Engineer: The target is the Mth938-like domain-containing protein from Rhodobacterales: MPTMLPTEFAGVPVDGYGPGFFRVGGVVHHGRVIVHAEGVHAWGGLEDRAALLALAGRVDVLFLGMGADIAFLPRALTAAVEEAGVMVEPMNSPSAARTYNVTLSEARRVACALVPL

The starting antibody Fv is: VH: QVQLQQSGAELARPGASVKLSCKASGYTFTNHILSWVKQRTGQGLEWIGENFPRFGLAYHNEKFRGKATLTADKSSSTAYVQLSSLTSEDSAVYFCARLSSKDYDTYWGQGTLVTVSA VL: DVLMTQTPLSLPVSLGDQASISCRSSQSGPEFYSPYLFEWYLQKPGQSPKLLIYKLSNRASGVPDRFSGSGSGTDFTLKISRVEAEDLGVYYCFQELINLFTFGGGTKLEIK

Predicted starting complex, target first:
Amino acid sequence: MPTMLPTEFAGVPVDGYGPGFFRVGGVVHHGRVIVHAEGVHAWGGLEDRAALLALAGRVDVLFLGMGADIAFLPRALTAAVEEAGVMVEPMNSPSAARTYNVTLSEARRVACALVPL
Amino acid sequence: QVQLQQSGAELARPGASVKLSCKASGYTFTNHILSWVKQRTGQGLEWIGENFPRFGLAYHNEKFRGKATLTADKSSSTAYVQLSSLTSEDSAVYFCARLSSKDYDTYWGQGTLVTVSA
Amino acid sequence: DVLMTQTPLSLPVSLGDQASISCRSSQSGPEFYSPYLFEWYLQKPGQSPKLLIYKLSNRASGVPDRFSGSGSGTDFTLKISRVEAEDLGVYYCFQELINLFTFGGGTKLEIK
Repeated sequence: MPTMLPTEFAGVPVDGYGPGFFRVGGVVHHGRVIVHAEGVHAWGGLEDRAALLALAGRVDVLFLGMGADIAFLPRALTAAVEEAGVMVEPMNSPSAARTYNVTLSEARRVACALVPL
Repeated sequence: QVQLQQSGAELARPGASVKLSCKASGYTFTNHILSWVKQRTGQGLEWIGENFPRFGLAYHNEKFRGKATLTADKSSSTAYVQLSSLTSEDSAVYFCARLSSKDYDTYWGQGTLVTVSA
Repeated sequence: DVLMTQTPLSLPVSLGDQASISCRSSQSGPEFYSPYLFEWYLQKPGQSPKLLIYKLSNRASGVPDRFSGSGSGTDFTLKISRVEAEDLGVYYCFQELINLFTFGGGTKLEIK
């Protein structure tokens, strides 16, 4: 019988945010970021579809943080990412970060892509 | 139109548990995070935590871990807080509220009084 | 832990007075300077809290222009230019952080 090991919680949580930045795993990152279990990457924002599409096959849900408020729903972007097999949840960036942290802590395959405040 | 209707007052003995409810209407329950807030008589407001109804998850303020358990039922659009091992410190009014949302209109339930006495 | 300290705890006023309520966060750093994380609430007796100010200085729907919010660093202020009877109650500052929503201890505005 193979030994059953507990699922390691290896995610990188968002542990702070403020004007123009996110703190992830204790490290401050300025500007737009993508955060997932494997790390933090700079992101070109809502026009940078390629960075979001690269999440296909790696996560099941993308929490899309739209900054302080949601001024519009990015329908073309969400449709493209969802066609690649990733459910997209647009919300304000503080809510996206908190929802990412909670779902990550439950060992779900998740990422967030965050526009700063 | 948005309404958060909370359950009625509770009178409980020390050591018991109570489960309070908050029924949401006038919006899509799974589209919003819902918070719980405690207020002891003559004292300030304390955030207990929040439900993420779409995912069936909750986050608890560390102060309330082990005391409060947040759940939600999507089919009835109802959020719950269960308070365990009641003491006099748990006597308070408990509010549900939409504090963090897609807009800055907040919505609060009417509050539920919990009284813990011998 | 983040502590939001409000002063004064009680503020007796005459109708028509200017009132000023202060709130200080115990934490410092760039996240505590964000206007998007700071709000003021009013709770009248027997009622639920109601949002007055969001994003540091924006009045919520229906809030009169005699209310203004400001702040920088860890220090935040709510001003009421001319107190009216409907302004009486307890005022709470509020800060939204990643793992904690924190209310101040409250300031009771009352007629002297």

How does it sit?

Analyst: All structures and binding effects here come from prediction, not measurement. Numbering is sequential along each chain, and antibody residues are marked heavy or light. Heavy CDR-H2 lies against the target helix bearing R98, T99, V102 and T103. Heavy E50 and light E96 form salt bridges with target R98, while light I98 nestles between that helix and target V14 to Y17. CDR-H3 reaches target I70 and N92, and CDR-L1 covers target P19 and F21.

Engineer: What does heavy F55M do?

Analyst: The phenylalanine rests on target F63 and T99, its backbone bonding to R108. The mutant is a far poorer predicted binder. No reliable pose emerges, so contacts cannot explain why.

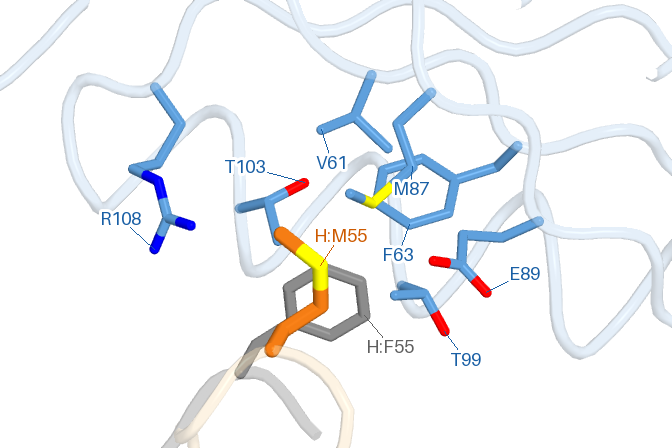
Heavy F55M near target F63, T99 and R108, with the old side chain gray, the new one orange and target residues blue. Each close-up shows one of several predicted models, with close polar atoms joined by dashes; the description keeps to bonds found in a majority of the models.

Engineer: And heavy I33N + light F101K?

Analyst: Heavy I33 grazes target S95, R98 and T99, and light F101 leans on R98. The pair is expected to enhance affinity and becomes the parent sequence. The asparagine only brushes target T99, and the lysine puts positive charge near R98, which is normally unfavorable. A new salt bridge from heavy K102 to target E89 may help, but neither mutation can be credited alone.

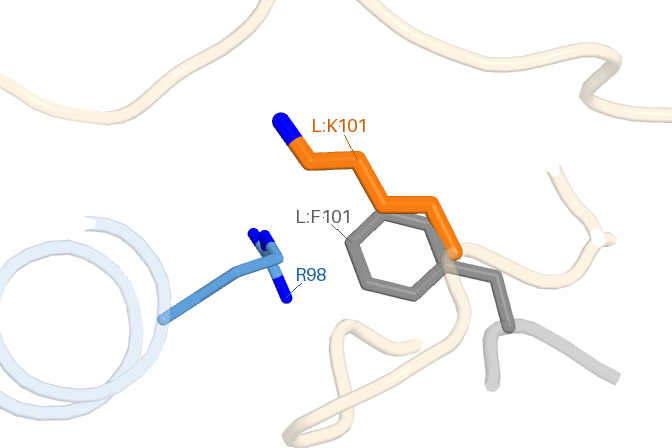
Light F101K beside target R98.

Engineer: What about light E31D?

Analyst: The glutamate touches target F21 and pairs backbones with Y17. Shortening it is predicted to be helpful, and the mutation is kept. The aspartate forms a salt bridge with target R23, perhaps because the shorter side chain places its charge better.

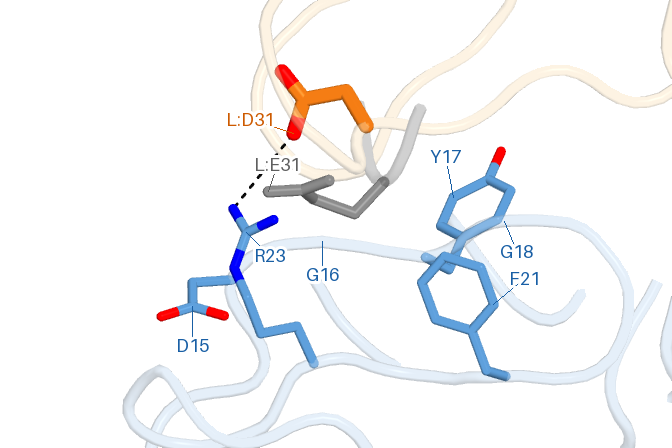
Light E31D with target Y17, F21 and R23.

Engineer: How does heavy F52R fare?

Analyst: The ring lies on target T99 and V102. Replacing it is predicted to be very damaging. Arginine hydrogen-bonds to target T99 but approaches R98, so charge repulsion and lost nonpolar contact with V102 probably outweigh that bond.

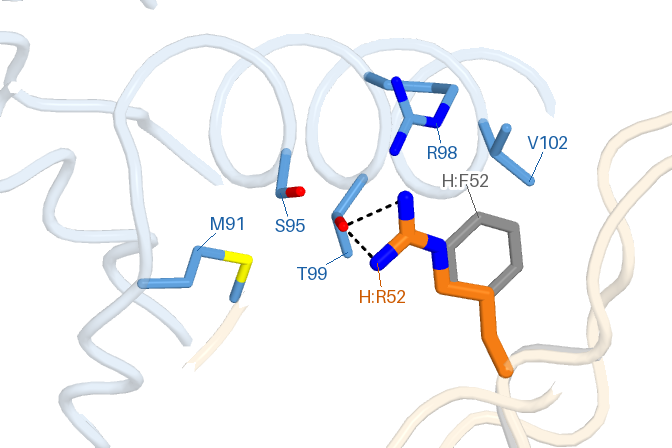
Heavy F52R with target R98, T99 and V102.

Engineer: What happens with heavy S101N + D103N?

Analyst: Heavy S101 pairs backbones with target N92, and heavy D103 skims target I70. This mutant is less likely to bind, by the model. Heavy N101 bonds to target N92 and S95, but the backbone pairing goes and heavy Y104 leaves target I70. Either loss could matter.

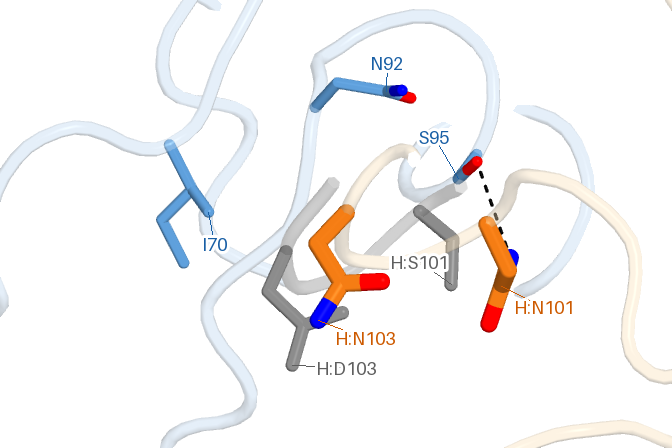
Heavy S101N + D103N with target I70, N92 and S95.

Engineer: And heavy F55I + light I98L?

Analyst: Heavy F55 now contacts target V61, F63 and T103. Light I98 fits against target V14, G16, Y17, P94 and A97, its backbone bonding to R98. Together the mutations are expected to reduce affinity sharply. Heavy I55 keeps target T103 and the backbone bond to R108 but loses V61 and F63, while light L98 makes no lasting contact. Both remain hydrophobic, which suggests a problem of shape at one or both sites.

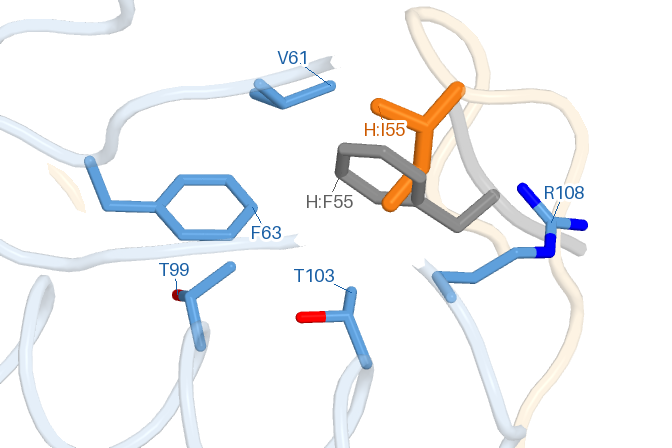
Heavy F55I with target V61, F63, T103 and R108.

Engineer: What about light I98Y by itself?

Analyst: It replaces the same isoleucine, lodged between target Y17 and P94, and is predicted to be very harmful. Tyrosine settles on target D15 instead, probably because its ring cannot fit the original niche.

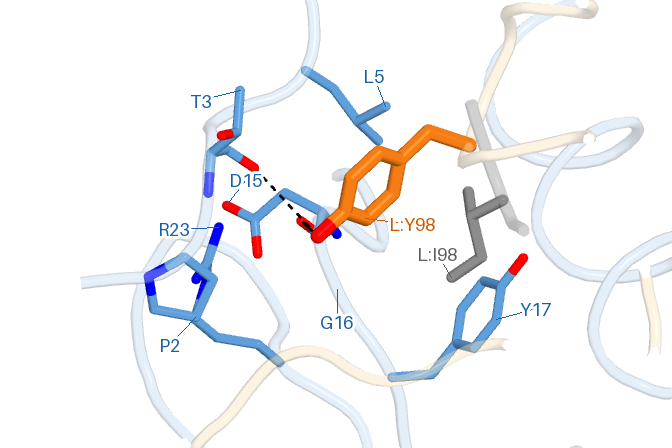
Light I98Y with target D15, G16 and Y17.

Engineer: And light I98W?

Analyst: Starting from those same isoleucine contacts, this gives a much poorer predicted binder. Tryptophan also rests only on target D15. Since leucine loses the niche too, isoleucine's branching may matter as well as its size.

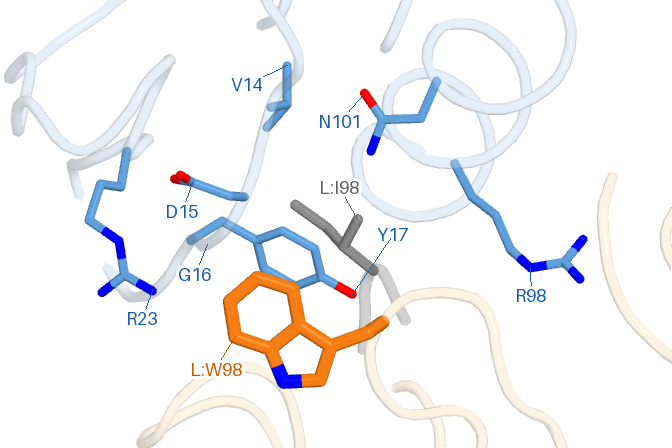
Light I98W with target V14, D15, Y17 and R98.

Engineer: What does heavy F55M + L57T do?

Analyst: The phenylalanine covers target V61, F63 and T103, and the leucine touches V102, T103 and E106. The combination is predicted to be advantageous and becomes the parent sequence. Flexible methionine preserves the ring's contacts, while threonine stays on target V102 and adds a hydrogen bond to E106, a plausible source of the gain. Heavy F55M alone fares badly in the starting design, so its effect apparently depends on the threonine, the mutations already kept, or both.

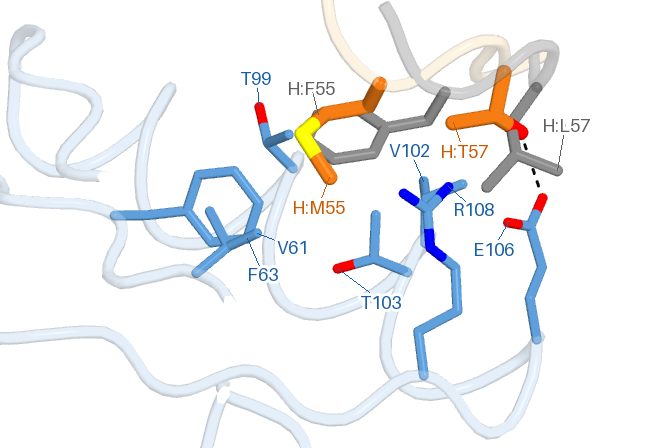
Heavy F55M + L57T with target V61, F63, V102, T103 and E106.

Engineer: How about heavy E50Y + Y104F?

Analyst: Heavy E50 pairs its charge with target R98. Heavy Y104 lies on target I70 and hydrogen-bonds to the backbone of A68. By the model, this mutant is far less likely to bind. It has no dependable pose, so blaming the missing charge or hydroxyl is only a guess.

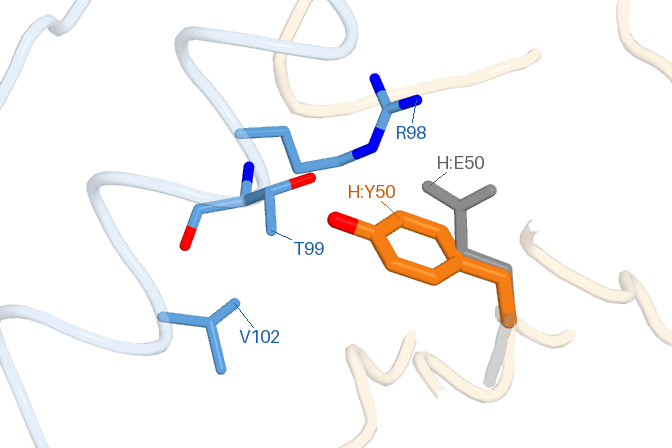
Heavy E50Y, laid onto the parent sequence's pose, with target R98, T99 and V102.

Engineer: And heavy Y59F + Y104G?

Analyst: Heavy Y59 sits against target R98 and V102, while heavy Y104 holds target A68 and I70. The pair is expected to reduce affinity greatly. Phenylalanine keeps both contacts, but glycine holds neither, and heavy S101 loses its bonds to target N92 and S95. A loosened CDR-H3 seems the likelier cause, though the glycine is not tested alone.

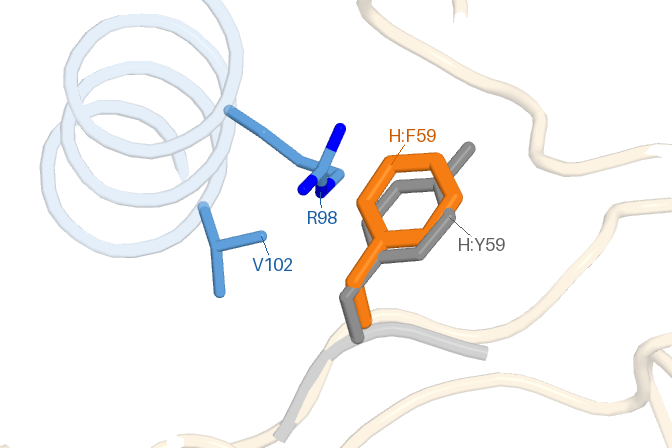
Heavy Y59F with target R98 and V102.

Engineer: What comes of heavy K102M + D103I?

Analyst: The lysine forms a salt bridge with target E89 and lies along M91, while the aspartate hardly reaches I70. The change is predicted to be highly damaging. Methionine finds no stable partner, isoleucine remains peripheral, and heavy S101 again loses its bonds. The lysine's charge may help anchor the loop.

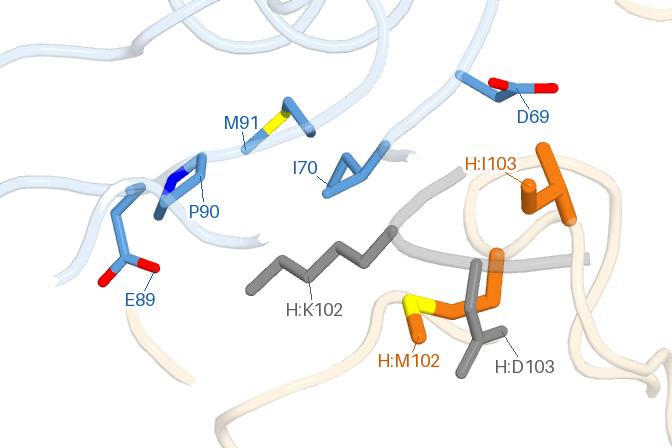
Heavy K102M + D103I with target I70, E89 and M91.

Engineer: What about heavy N33H + E50M?

Analyst: Heavy N33 lightly touches target M91 and T99, and heavy E50 bridges to target R98. This mutant is a poorer predicted binder. Histidine now rests on target M91 and methionine on R98, but that packing apparently cannot replace the salt bridge.

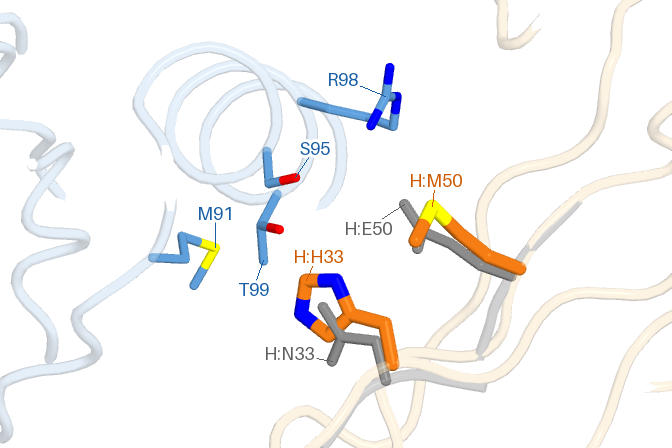
Heavy N33H + E50M with target M91, R98 and T99.

Engineer: And heavy S100E + light Y36F?

Analyst: Heavy S100 just reaches target N92, and light Y36 leans on target L117. The pair is predicted to be very harmful. Phenylalanine keeps its contact, but glutamate gains no steady partner. Heavy S101 loses its hydrogen bonds and heavy K102 its salt bridge, suggesting that the added acid disturbs CDR-H3, although the two mutations are not separated.

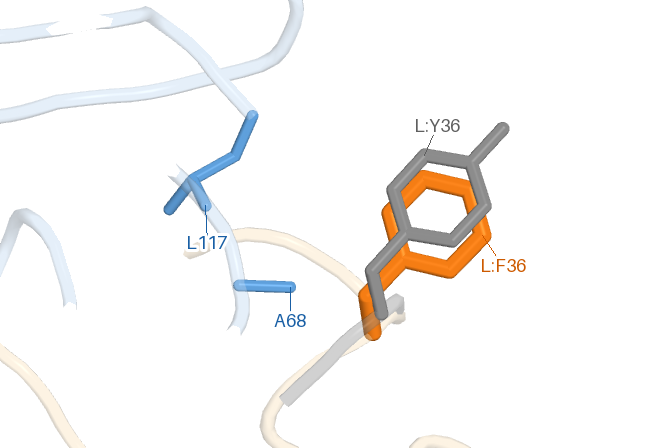
Light Y36F with target A68 and L117.

Engineer: Which design comes out best overall?

Analyst: The one carrying heavy I33N + F55M + L57T and light E31D + F101K. It is a far better predicted binder than the start, with a confidently modelled interface: VH: QVQLQQSGAELARPGASVKLSCKASGYTFTNHNLSWVKQRTGQGLEWIGENFPRMGTAYHNEKFRGKATLTADKSSSTAYVQLSSLTSEDSAVYFCARLSSKDYDTYWGQGTLVTVSA VL: DVLMTQTPLSLPVSLGDQASISCRSSQSGPDFYSPYLFEWYLQKPGQSPKLLIYKLSNRASGVPDRFSGSGSGTDFTLKISRVEAEDLGVYYCFQELINLKTFGGGTKLEIK

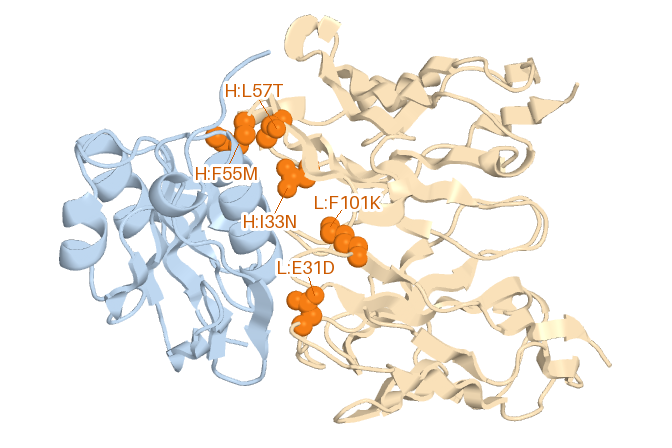
The whole final complex, with the target pale blue, the binder pale orange and side chains that differ from the start as orange spheres.

Engineer: What does this target want from a binder?

Analyst: The predictions favor acids at heavy 50 and light 96 around target R98, and bases at heavy 54 and 102 facing target E89. They also favor aspartate at light 31, although its salt bridge to target R23 does not persist in the final model.

For packing, they favor isoleucine at light 98 against target V14, G16, Y17 and P94, and aromatic rings at heavy 52 and 59 beside target V102. Heavy 55 should reach target V61 and F63, as methionine does when heavy T57 bonds to target E106. In CDR-H3, the preferred arrangement has heavy S101 bonded to target N92 and S95, and heavy Y104 on target A68 and I70.

The predictions argue against large rings at light 98, arginine at heavy 52, and combinations that remove the heavy 50 acid or unsettle CDR-H3. Positive charge near target R98 needs judging by position, since the best design carries light K101 there.